# Changing a minibinder against a bacterial Fic protein

The target is a bacterial Fic protein, from a family best known for transferring AMP onto other proteins. Its binding site combines a largely hydrophobic helical surface with neighboring loops and several arginines.

Target sequence: MGQKDGTIAGSVAQSDHDKWYRELFAPSVTAGILEATDLAGYRNHPVYIRRSMHVPPNYQAVRELIPTFFDLLQNEKEPAVGVVLGHYFFVYIHPYMDGNGRMGRFLMNVMLASSGYPWMVVPVEQRAEYMAALEEASVNHNITPFADFLAGLIDPAT

The binder has 63 residues, arranged as three helices and a long tail.

Starting sequence: MSDESIAARIRRSDDRQNGGYGARIYAAIDELDDPELYAEQKAYAERHPDTDSPNAVWIDWDN

All structures and binding outcomes here are computed, and none has been measured. Each variant is made from and compared with the template, the best design so far.

## 1. Ala28Leu/Leu32Glu/Lys42Arg

When introduced into this binder, Ala28Leu/Leu32Glu/Lys42Arg is predicted to impair binding. Leu28 meets target Leu65 and Thr68 more fully than alanine does. However, Glu32 gives up leucine's contact with target Leu65 and puts a negative charge beside target Glu64, while Arg42 loses lysine's hydrogen bond to the backbone of target Met53. Either cost could outweigh the added packing.

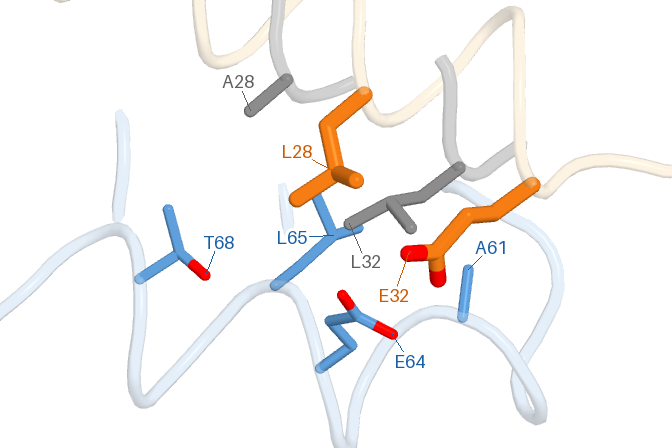
Leu32Glu and Ala28Leu near target Glu64, Leu65 and Thr68, with old side chains gray, new ones orange and target residues blue. Each close-up shows one of several predicted models, with close polar atoms joined by dashes; the text follows the consensus of the predictions, so the two can differ.

## 2. Tyr26Phe

If Tyr26Phe is tested, it is expected to come out level with the template. In the binder's second helix, Tyr26 hydrogen-bonds to target Tyr88 and touches Phe89, Tyr92 and His141. Phenylalanine lacks the hydroxyl and keeps only the Phe89 and Tyr92 contacts, which suggests that the hydrogen bond contributes little. The starting design remains the template.

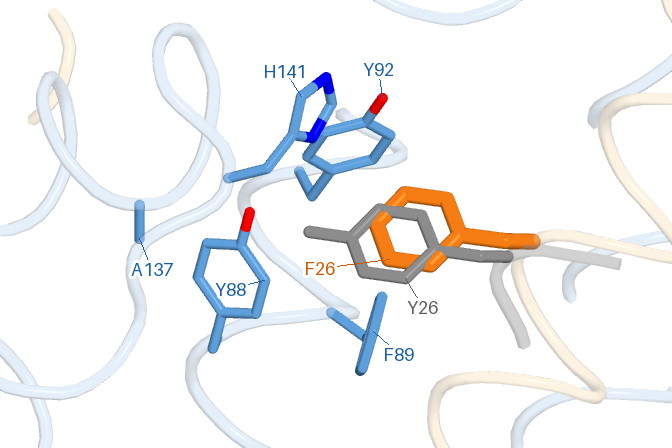
Tyr26Phe among target Tyr88, Phe89, Tyr92 and His141.

## 3. Tyr26Trp

Tyr26Trp seems to help predicted binding. Tryptophan also gives up the hydrogen bond and the His141 contact, but lies against target Tyr88, Phe89 and Tyr92 together. Nearby, binder Ile29 gains contact with Phe89. The larger ring plausibly covers this aromatic patch better than tyrosine or phenylalanine does. This variant becomes the template.

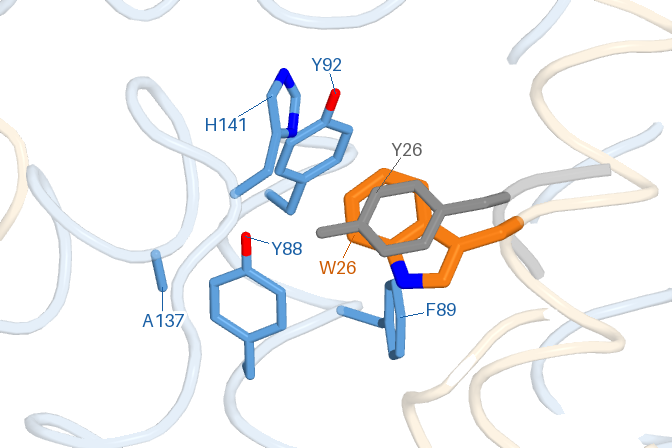
Tyr26Trp among target Tyr88, Phe89, Tyr92 and His141.

## 4. Leu32Ala/Leu37Glu/Asp62Leu

Introducing Leu32Ala/Leu37Glu/Asp62Leu severely impairs modelled binding. The short Ala32 keeps target Leu65 but no longer reaches Glu64, and Glu37 adds a hydrogen bond to its existing partner, target Asn58. In the tail, Leu62 trades a salt bridge with target Arg127 for packing against Arg127, Tyr130 and Met131. Binder Asp33 also loses target Pro57. Lost hydrophobic bulk at positions 32 and 37 may matter, but this variant cannot separate the three changes.

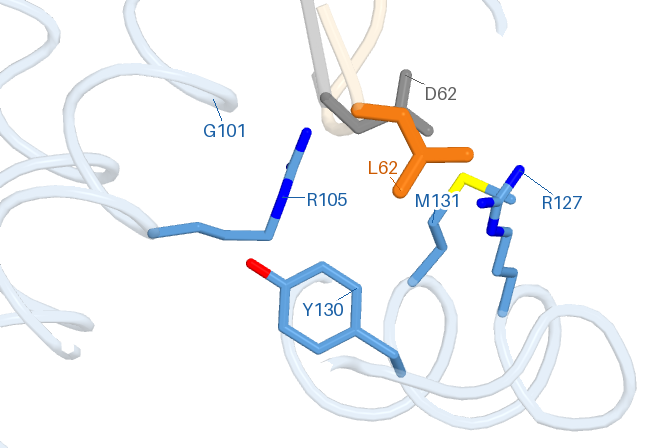
Asp62Leu beside target Arg105, Arg127, Tyr130 and Met131.

## 5. Ile25Phe

Ile25Phe is expected to fall behind the template. In the second helix, Ile25 nestles among target Phe69, Leu72 and Phe89. Phenylalanine keeps Phe89 but leaves the other two for Tyr92 and Ile93, and binder Ile29 loses its own contact with Phe89. The ring probably fits this space less well than the compact, branched isoleucine, even though both are hydrophobic.

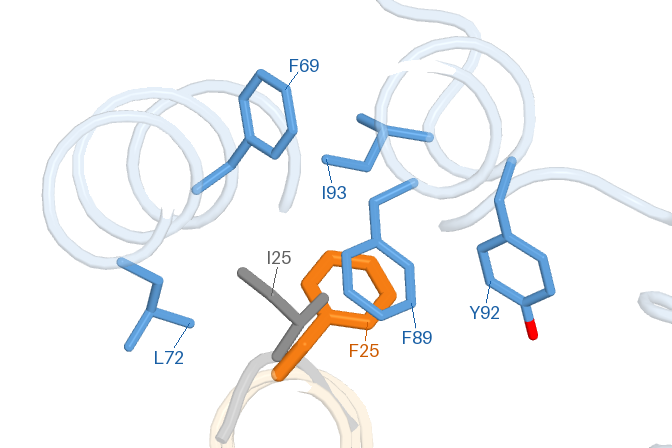
Ile25Phe with target Phe69, Leu72, Phe89, Tyr92 and Ile93.

## 6. Gln17Leu/Ile59Ala/Trp61Tyr

Gln17Leu/Ile59Ala/Trp61Tyr appears to hurt computed binding. Leu17 finds target Val81, Val84 and Leu85, where glutamine has no consistent partner. Ala59 keeps its backbone hydrogen bonds to target Tyr48 and Arg50 but loses Val47 and His94. Tyr61 stays in tryptophan's pocket, lined by target Ile49, His54, Val91, Met131 and Leu134, and hydrogen-bonds to Ser138 instead of Ser52. Contacts along the binder's first helix also shift, so either that disturbance or the smaller tail side chains could be responsible.

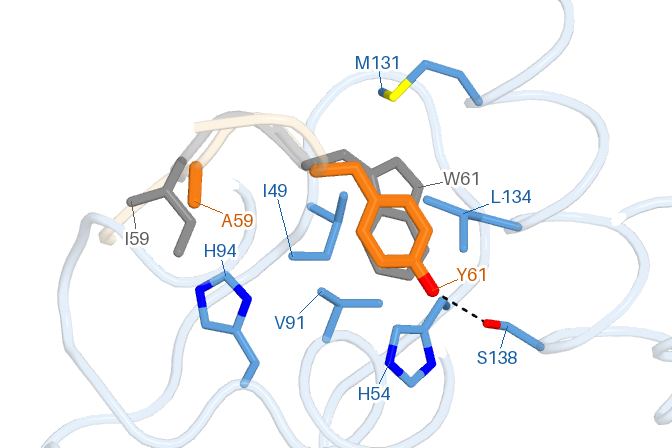
Trp61Tyr and Ile59Ala with target Ile49, His54, Val91, His94, Met131, Leu134 and Ser138.

## 7. Asp62Leu

Introduced alone, Asp62Leu has essentially no effect on predicted binding. The backbone hydrogen bond to target Arg105 survives, and packing against Arg127, Tyr130 and Met131 apparently compensates for the lost Arg127 salt bridge. This points toward the changes at binder positions 32 and 37 as the trouble in variant 4. The template keeps aspartate.

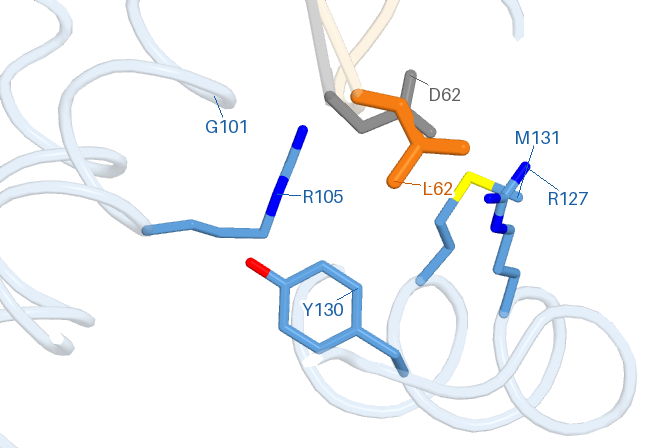
Asp62Leu with target Gly101, Arg105, Arg127, Tyr130 and Met131.

## 8. Trp61Tyr

Trp61Tyr on its own is predicted to finish level with the template. Tyrosine leaves tryptophan's pocket and settles against target Arg105, Val122, Arg127 and Tyr130. The tail shifts register, with binder Asn55 and Val57 now pairing with the backbones of target Tyr48 and Arg50. The tie may therefore reflect an alternative tail arrangement, and does not show that the two rings fill the pocket equally well. Trp61 stays.

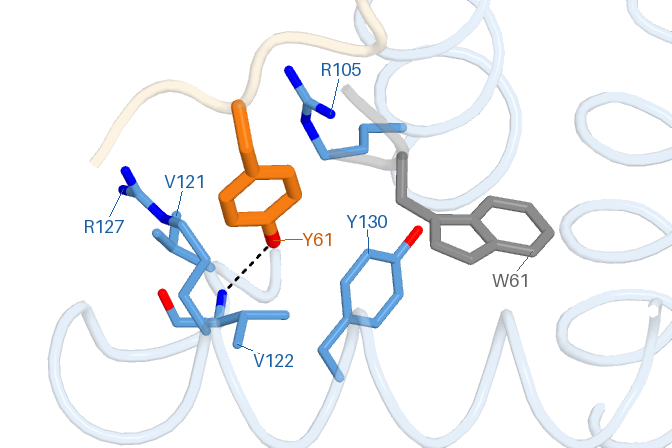
Trp61Tyr near target Arg105, Val122, Arg127 and Tyr130, with the old binder overlaid on the new pose.

## 9. Asp52Glu

Asp52Glu looks binding-neutral in the prediction. Both acids form a salt bridge from the binder's tail to target Arg50, although binder Asp50 loses its contact with that arginine in the variant. A loop can presumably absorb the extra methylene while keeping the charges paired. The change is not kept.

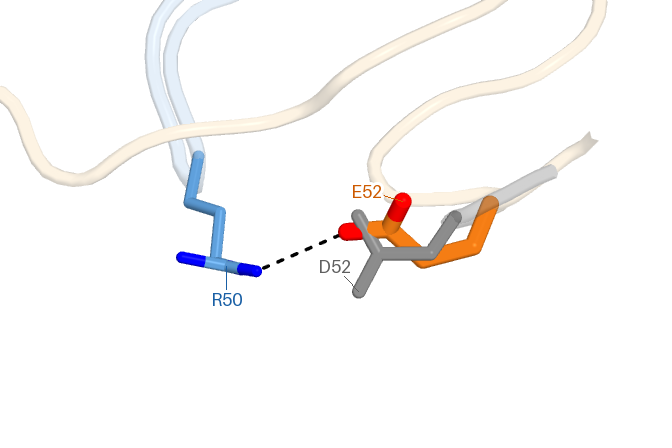
Asp52Glu beside target Arg50.

## 10. Ser13Tyr/Tyr44Arg/Trp61Tyr

In this binder, Ser13Tyr/Tyr44Arg/Trp61Tyr is predicted to impair binding greatly. The changes affect three separate parts of the template's interface: Ser13 against target Val81, Tyr44 against target Tyr48, and Trp61 in its pocket. The variant cannot be placed reliably on the target, so there are no trustworthy new contacts to explain the loss.

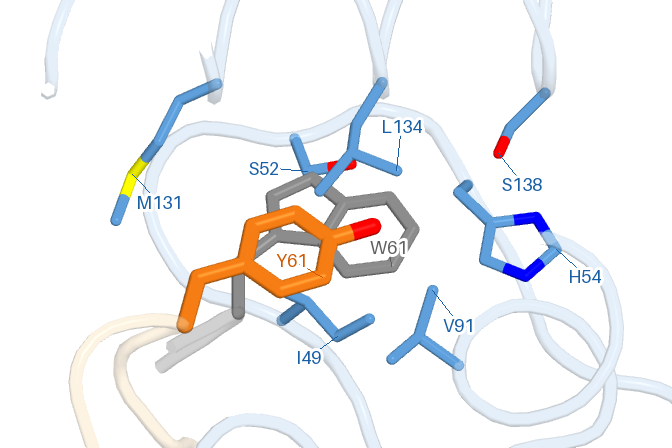
Trp61Tyr with target Ile49, Ser52, His54, Val91, Met131 and Leu134.

## 11. Gln41Met

If tested, Gln41Met is expected to trail the template. From the third helix, methionine keeps glutamine's contacts with target Tyr48 and Val55 and adds Pro46. Elsewhere, binder Trp61 loses both its hydrogen bond and its packing with target Ser52. The local contacts do not explain the decline, though a disturbance of the tail may contribute.

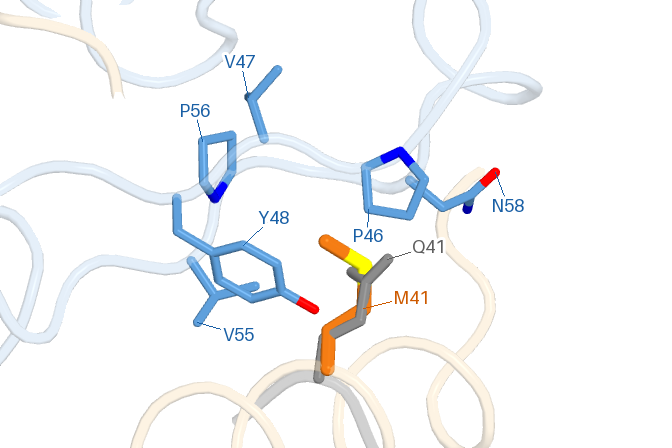
Gln41Met near target Pro46, Tyr48 and Val55.

## 12. Ser13Tyr/Ala45Asn/Trp61Tyr

Ser13Tyr/Ala45Asn/Trp61Tyr seems to hurt modelled binding badly. Tyr13 touches target Val81 as serine does, and Asn45 adds target Met53 to its Tyr48 contact. Of tryptophan's pocket partners, Tyr61 retains only Ile49, Met131 and Leu134. Binder Ile6 and Ala7 also switch partners. A poorly filled pocket and a displaced first helix are plausible causes, but neither is isolated.

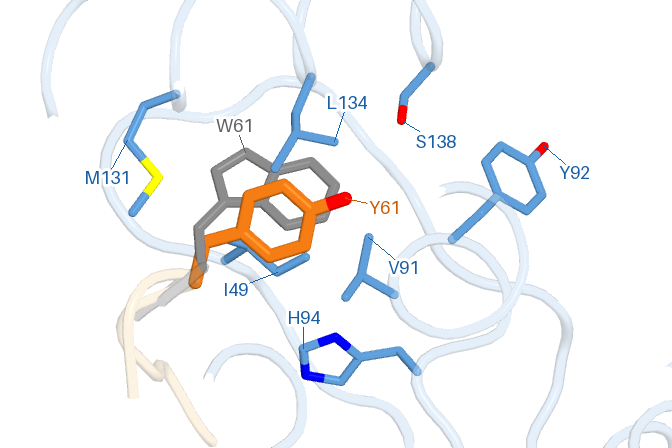
Trp61Tyr with target Ile49, Val91, His94, Met131 and Leu134.

## 13. Tyr21Leu/Asn55Gly/Asp62Leu

When introduced together, Tyr21Leu/Asn55Gly/Asp62Leu improves predicted binding. In the second helix, Leu21 keeps target Leu72, Leu73 and Leu85 while exchanging Phe69 for Glu76. Gly55 gives up asparagine's glancing contact with target His45, and Leu62 again lies against target Arg127, Tyr130 and Met131. Binder Val57 and Ile59 gain target Val47 and Ile49, respectively.

Since Asp62Leu alone is neutral, the gain may come from leucine fitting the target's leucine-rich patch, from glycine letting the tail settle, or from the combination. All three changes join Trp26 in the new template.

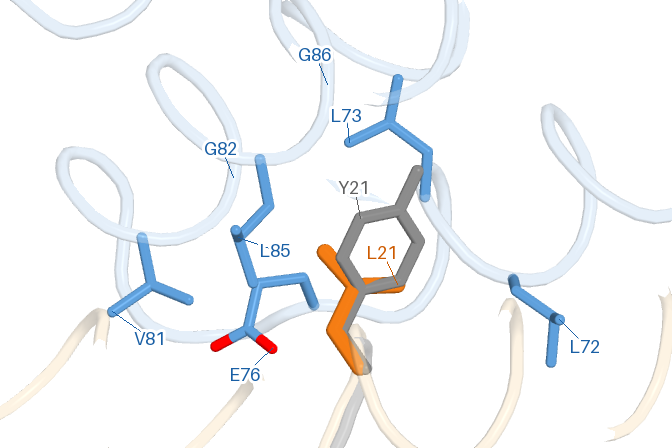
Tyr21Leu among target Leu72, Leu73, Glu76 and Leu85.

## 14. Arg11Glu/Gly22Leu/Ala56Met

Arg11Glu/Gly22Leu/Ala56Met is expected to come out far behind the template. In the first helix, Arg11 rests on target Ile143 and Thr144, whereas Glu11 only grazes Ile143 and may be repelled by nearby target Asp148. Leu22 presses against target Leu85 and Phe89, which glycine hardly reaches, and Met56 keeps alanine's contact with target Tyr48. Binder Ile10 and Asp14 lose target Ala147 and Ile143, so the charge reversal or the new bulk may be loosening the first helix.

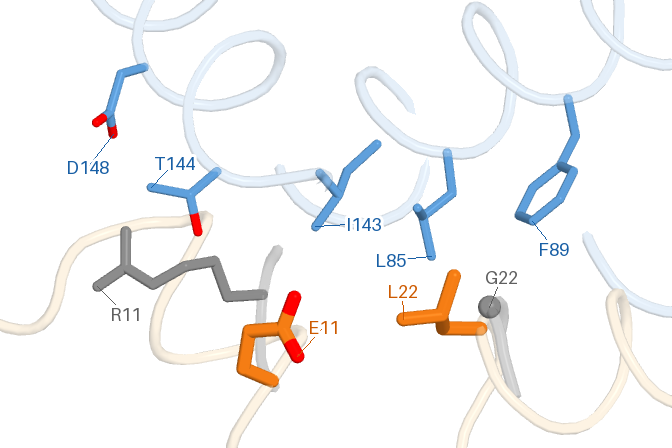
Arg11Glu and Gly22Leu with target Leu85, Phe89, Ile143, Thr144 and Asp148.

## 15. Asp14Thr/Trp26Phe/Leu37Lys

Asp14Thr/Trp26Phe/Leu37Lys appears neutral for computed binding. Thr14 touches target Leu85 in place of Ile143, Phe26 keeps target Phe89 but loses Tyr92, and Lys37 stays against target Asn58. Variants 2 and 3 would suggest a cost for removing tryptophan, so the other changes may compensate, or the large ring may matter less in this setting. The template is unchanged.

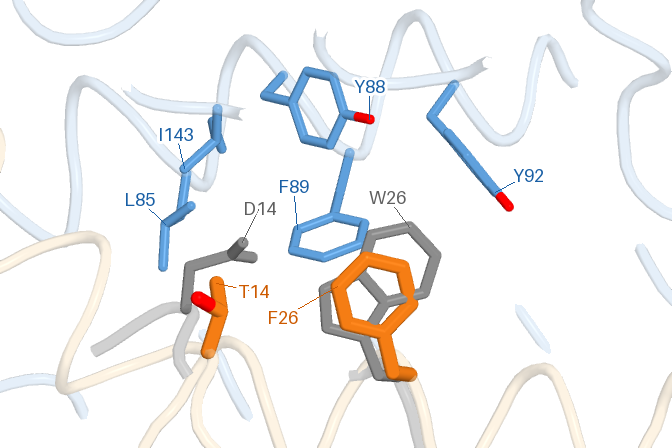
Trp26Phe and Asp14Thr with target Leu85, Tyr88, Phe89, Tyr92 and Ile143.

## 16. Leu62Arg

Placed in this binder, Leu62Arg has little effect on predicted binding. Arginine loses leucine's packing against target Arg127, Tyr130 and Met131, along with the backbone hydrogen bond to Arg105, and brings its positive charge close to Arg127. These unfavorable contacts do not explain the tie, although the end of the tail may simply contribute little. The template keeps leucine.

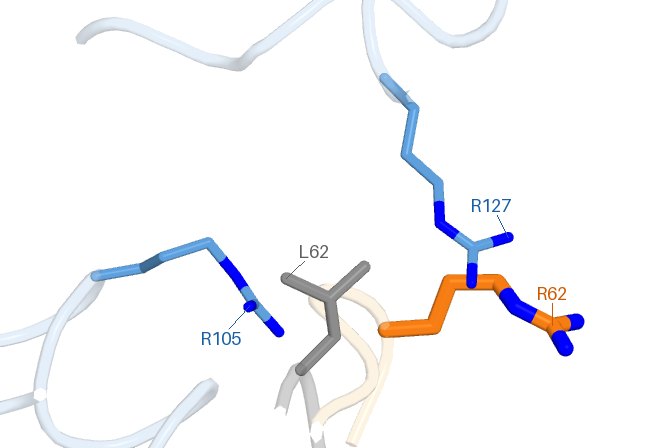
Leu62Arg near target Arg105 and Arg127, with the old binder overlaid on the new pose.

## 17. Ala7Val

If Ala7Val is tested, it is expected to match the template. In the first helix, valine makes fuller contact with target Ala147 and Asp148, which alanine only brushes, but neighboring binder Ile6 loses target Ala151. The gain and loss may cancel, and alanine stays.

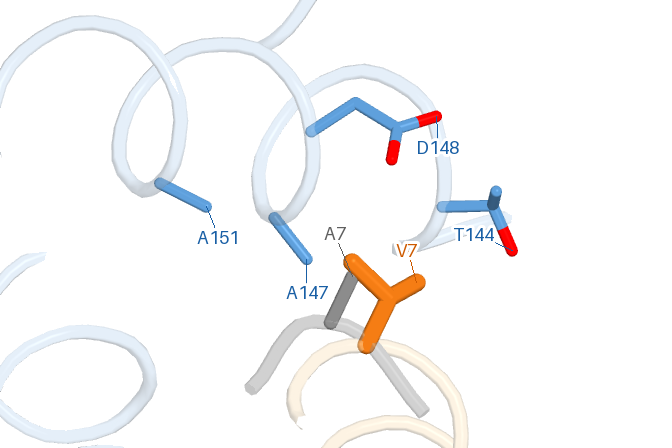
Ala7Val beside target Thr144, Ala147, Asp148 and Ala151.

## 18. Thr51Ile/Trp58Phe/Ile59Phe

Thr51Ile/Trp58Phe/Ile59Phe seems to leave modelled binding about the same. Ile51 leaves target Arg50 and Arg51 and only skims Ile49. Phe58 has no stable partner, whereas tryptophan lies along target Tyr48, Ile49 and Arg50. Phe59 abandons isoleucine's packing and its backbone pairing with Tyr48 and Arg50 to touch target Met131. The contacts do not explain why so much loss is tolerated, and the changes are not kept.

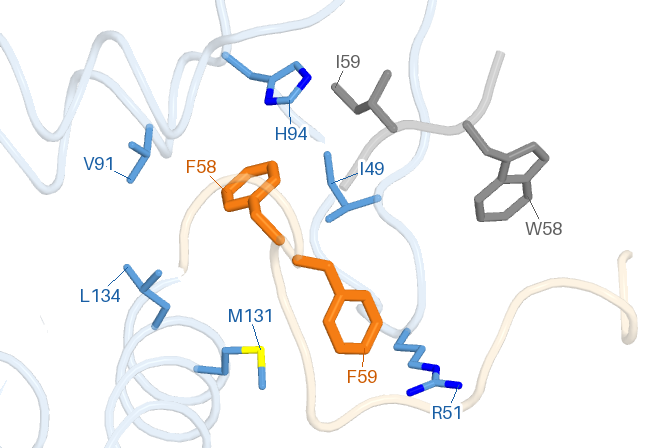
Ile59Phe and Trp58Phe near target Ile49, Arg51, His94 and Met131, with the old binder overlaid on the new pose.

## What this target wants from a binder

The best design is variant 13, which carries Tyr21Leu/Tyr26Trp/Asn55Gly/Asp62Leu and is predicted to bind far better than the starting design, with a confidently modelled interface.

Final sequence: MSDESIAARIRRSDDRQNGGLGARIWAAIDELDDPELYAEQKAYAERHPDTDSPGAVWIDWLN

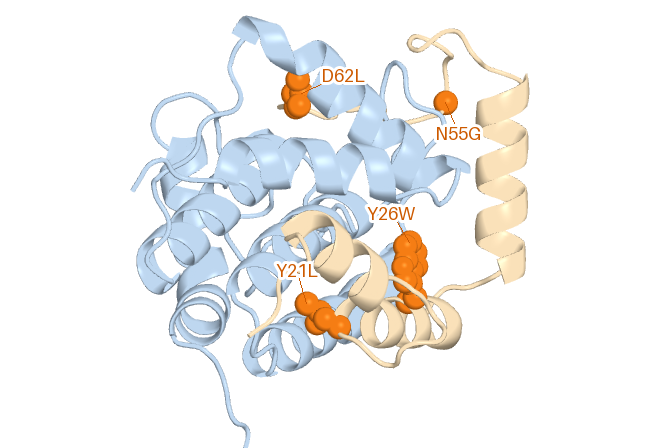
The final complex, with the target pale blue, the binder pale orange and side chains that differ from the start shown as orange spheres.

The predictions favor a well-fitted hydrophobic face on the binder's second helix. Leu21, Ile25, Trp26, Ile29 and Leu32 cover target Leu65, Phe69, Leu72, Leu73, Leu85, Phe89 and Tyr92. Single changes support tryptophan at 26, isoleucine over phenylalanine at 25 and, in the third helix, glutamine over methionine at 41. Leu21, Gly55 and Leu62 show a benefit only as a group.

On either side, binder Ile10 and Arg11 hold the first helix against the target, while the tail pairs with the backbone of target Tyr48 and Arg50 and places Trp61 in its pocket. The tail is the more forgiving region, accepting either acid at 52, very different side chains at 62 and even some rearrangement.

The predictions argue for caution with shrinking or charging binder Leu32, placing acids at 11 or 37, adding bulk at 13 or 22, and combining Trp61Tyr with other changes, though each warning comes from variants with several changes. Overall, they favor side chains that fit without displacing their neighbors over those that merely add contacts.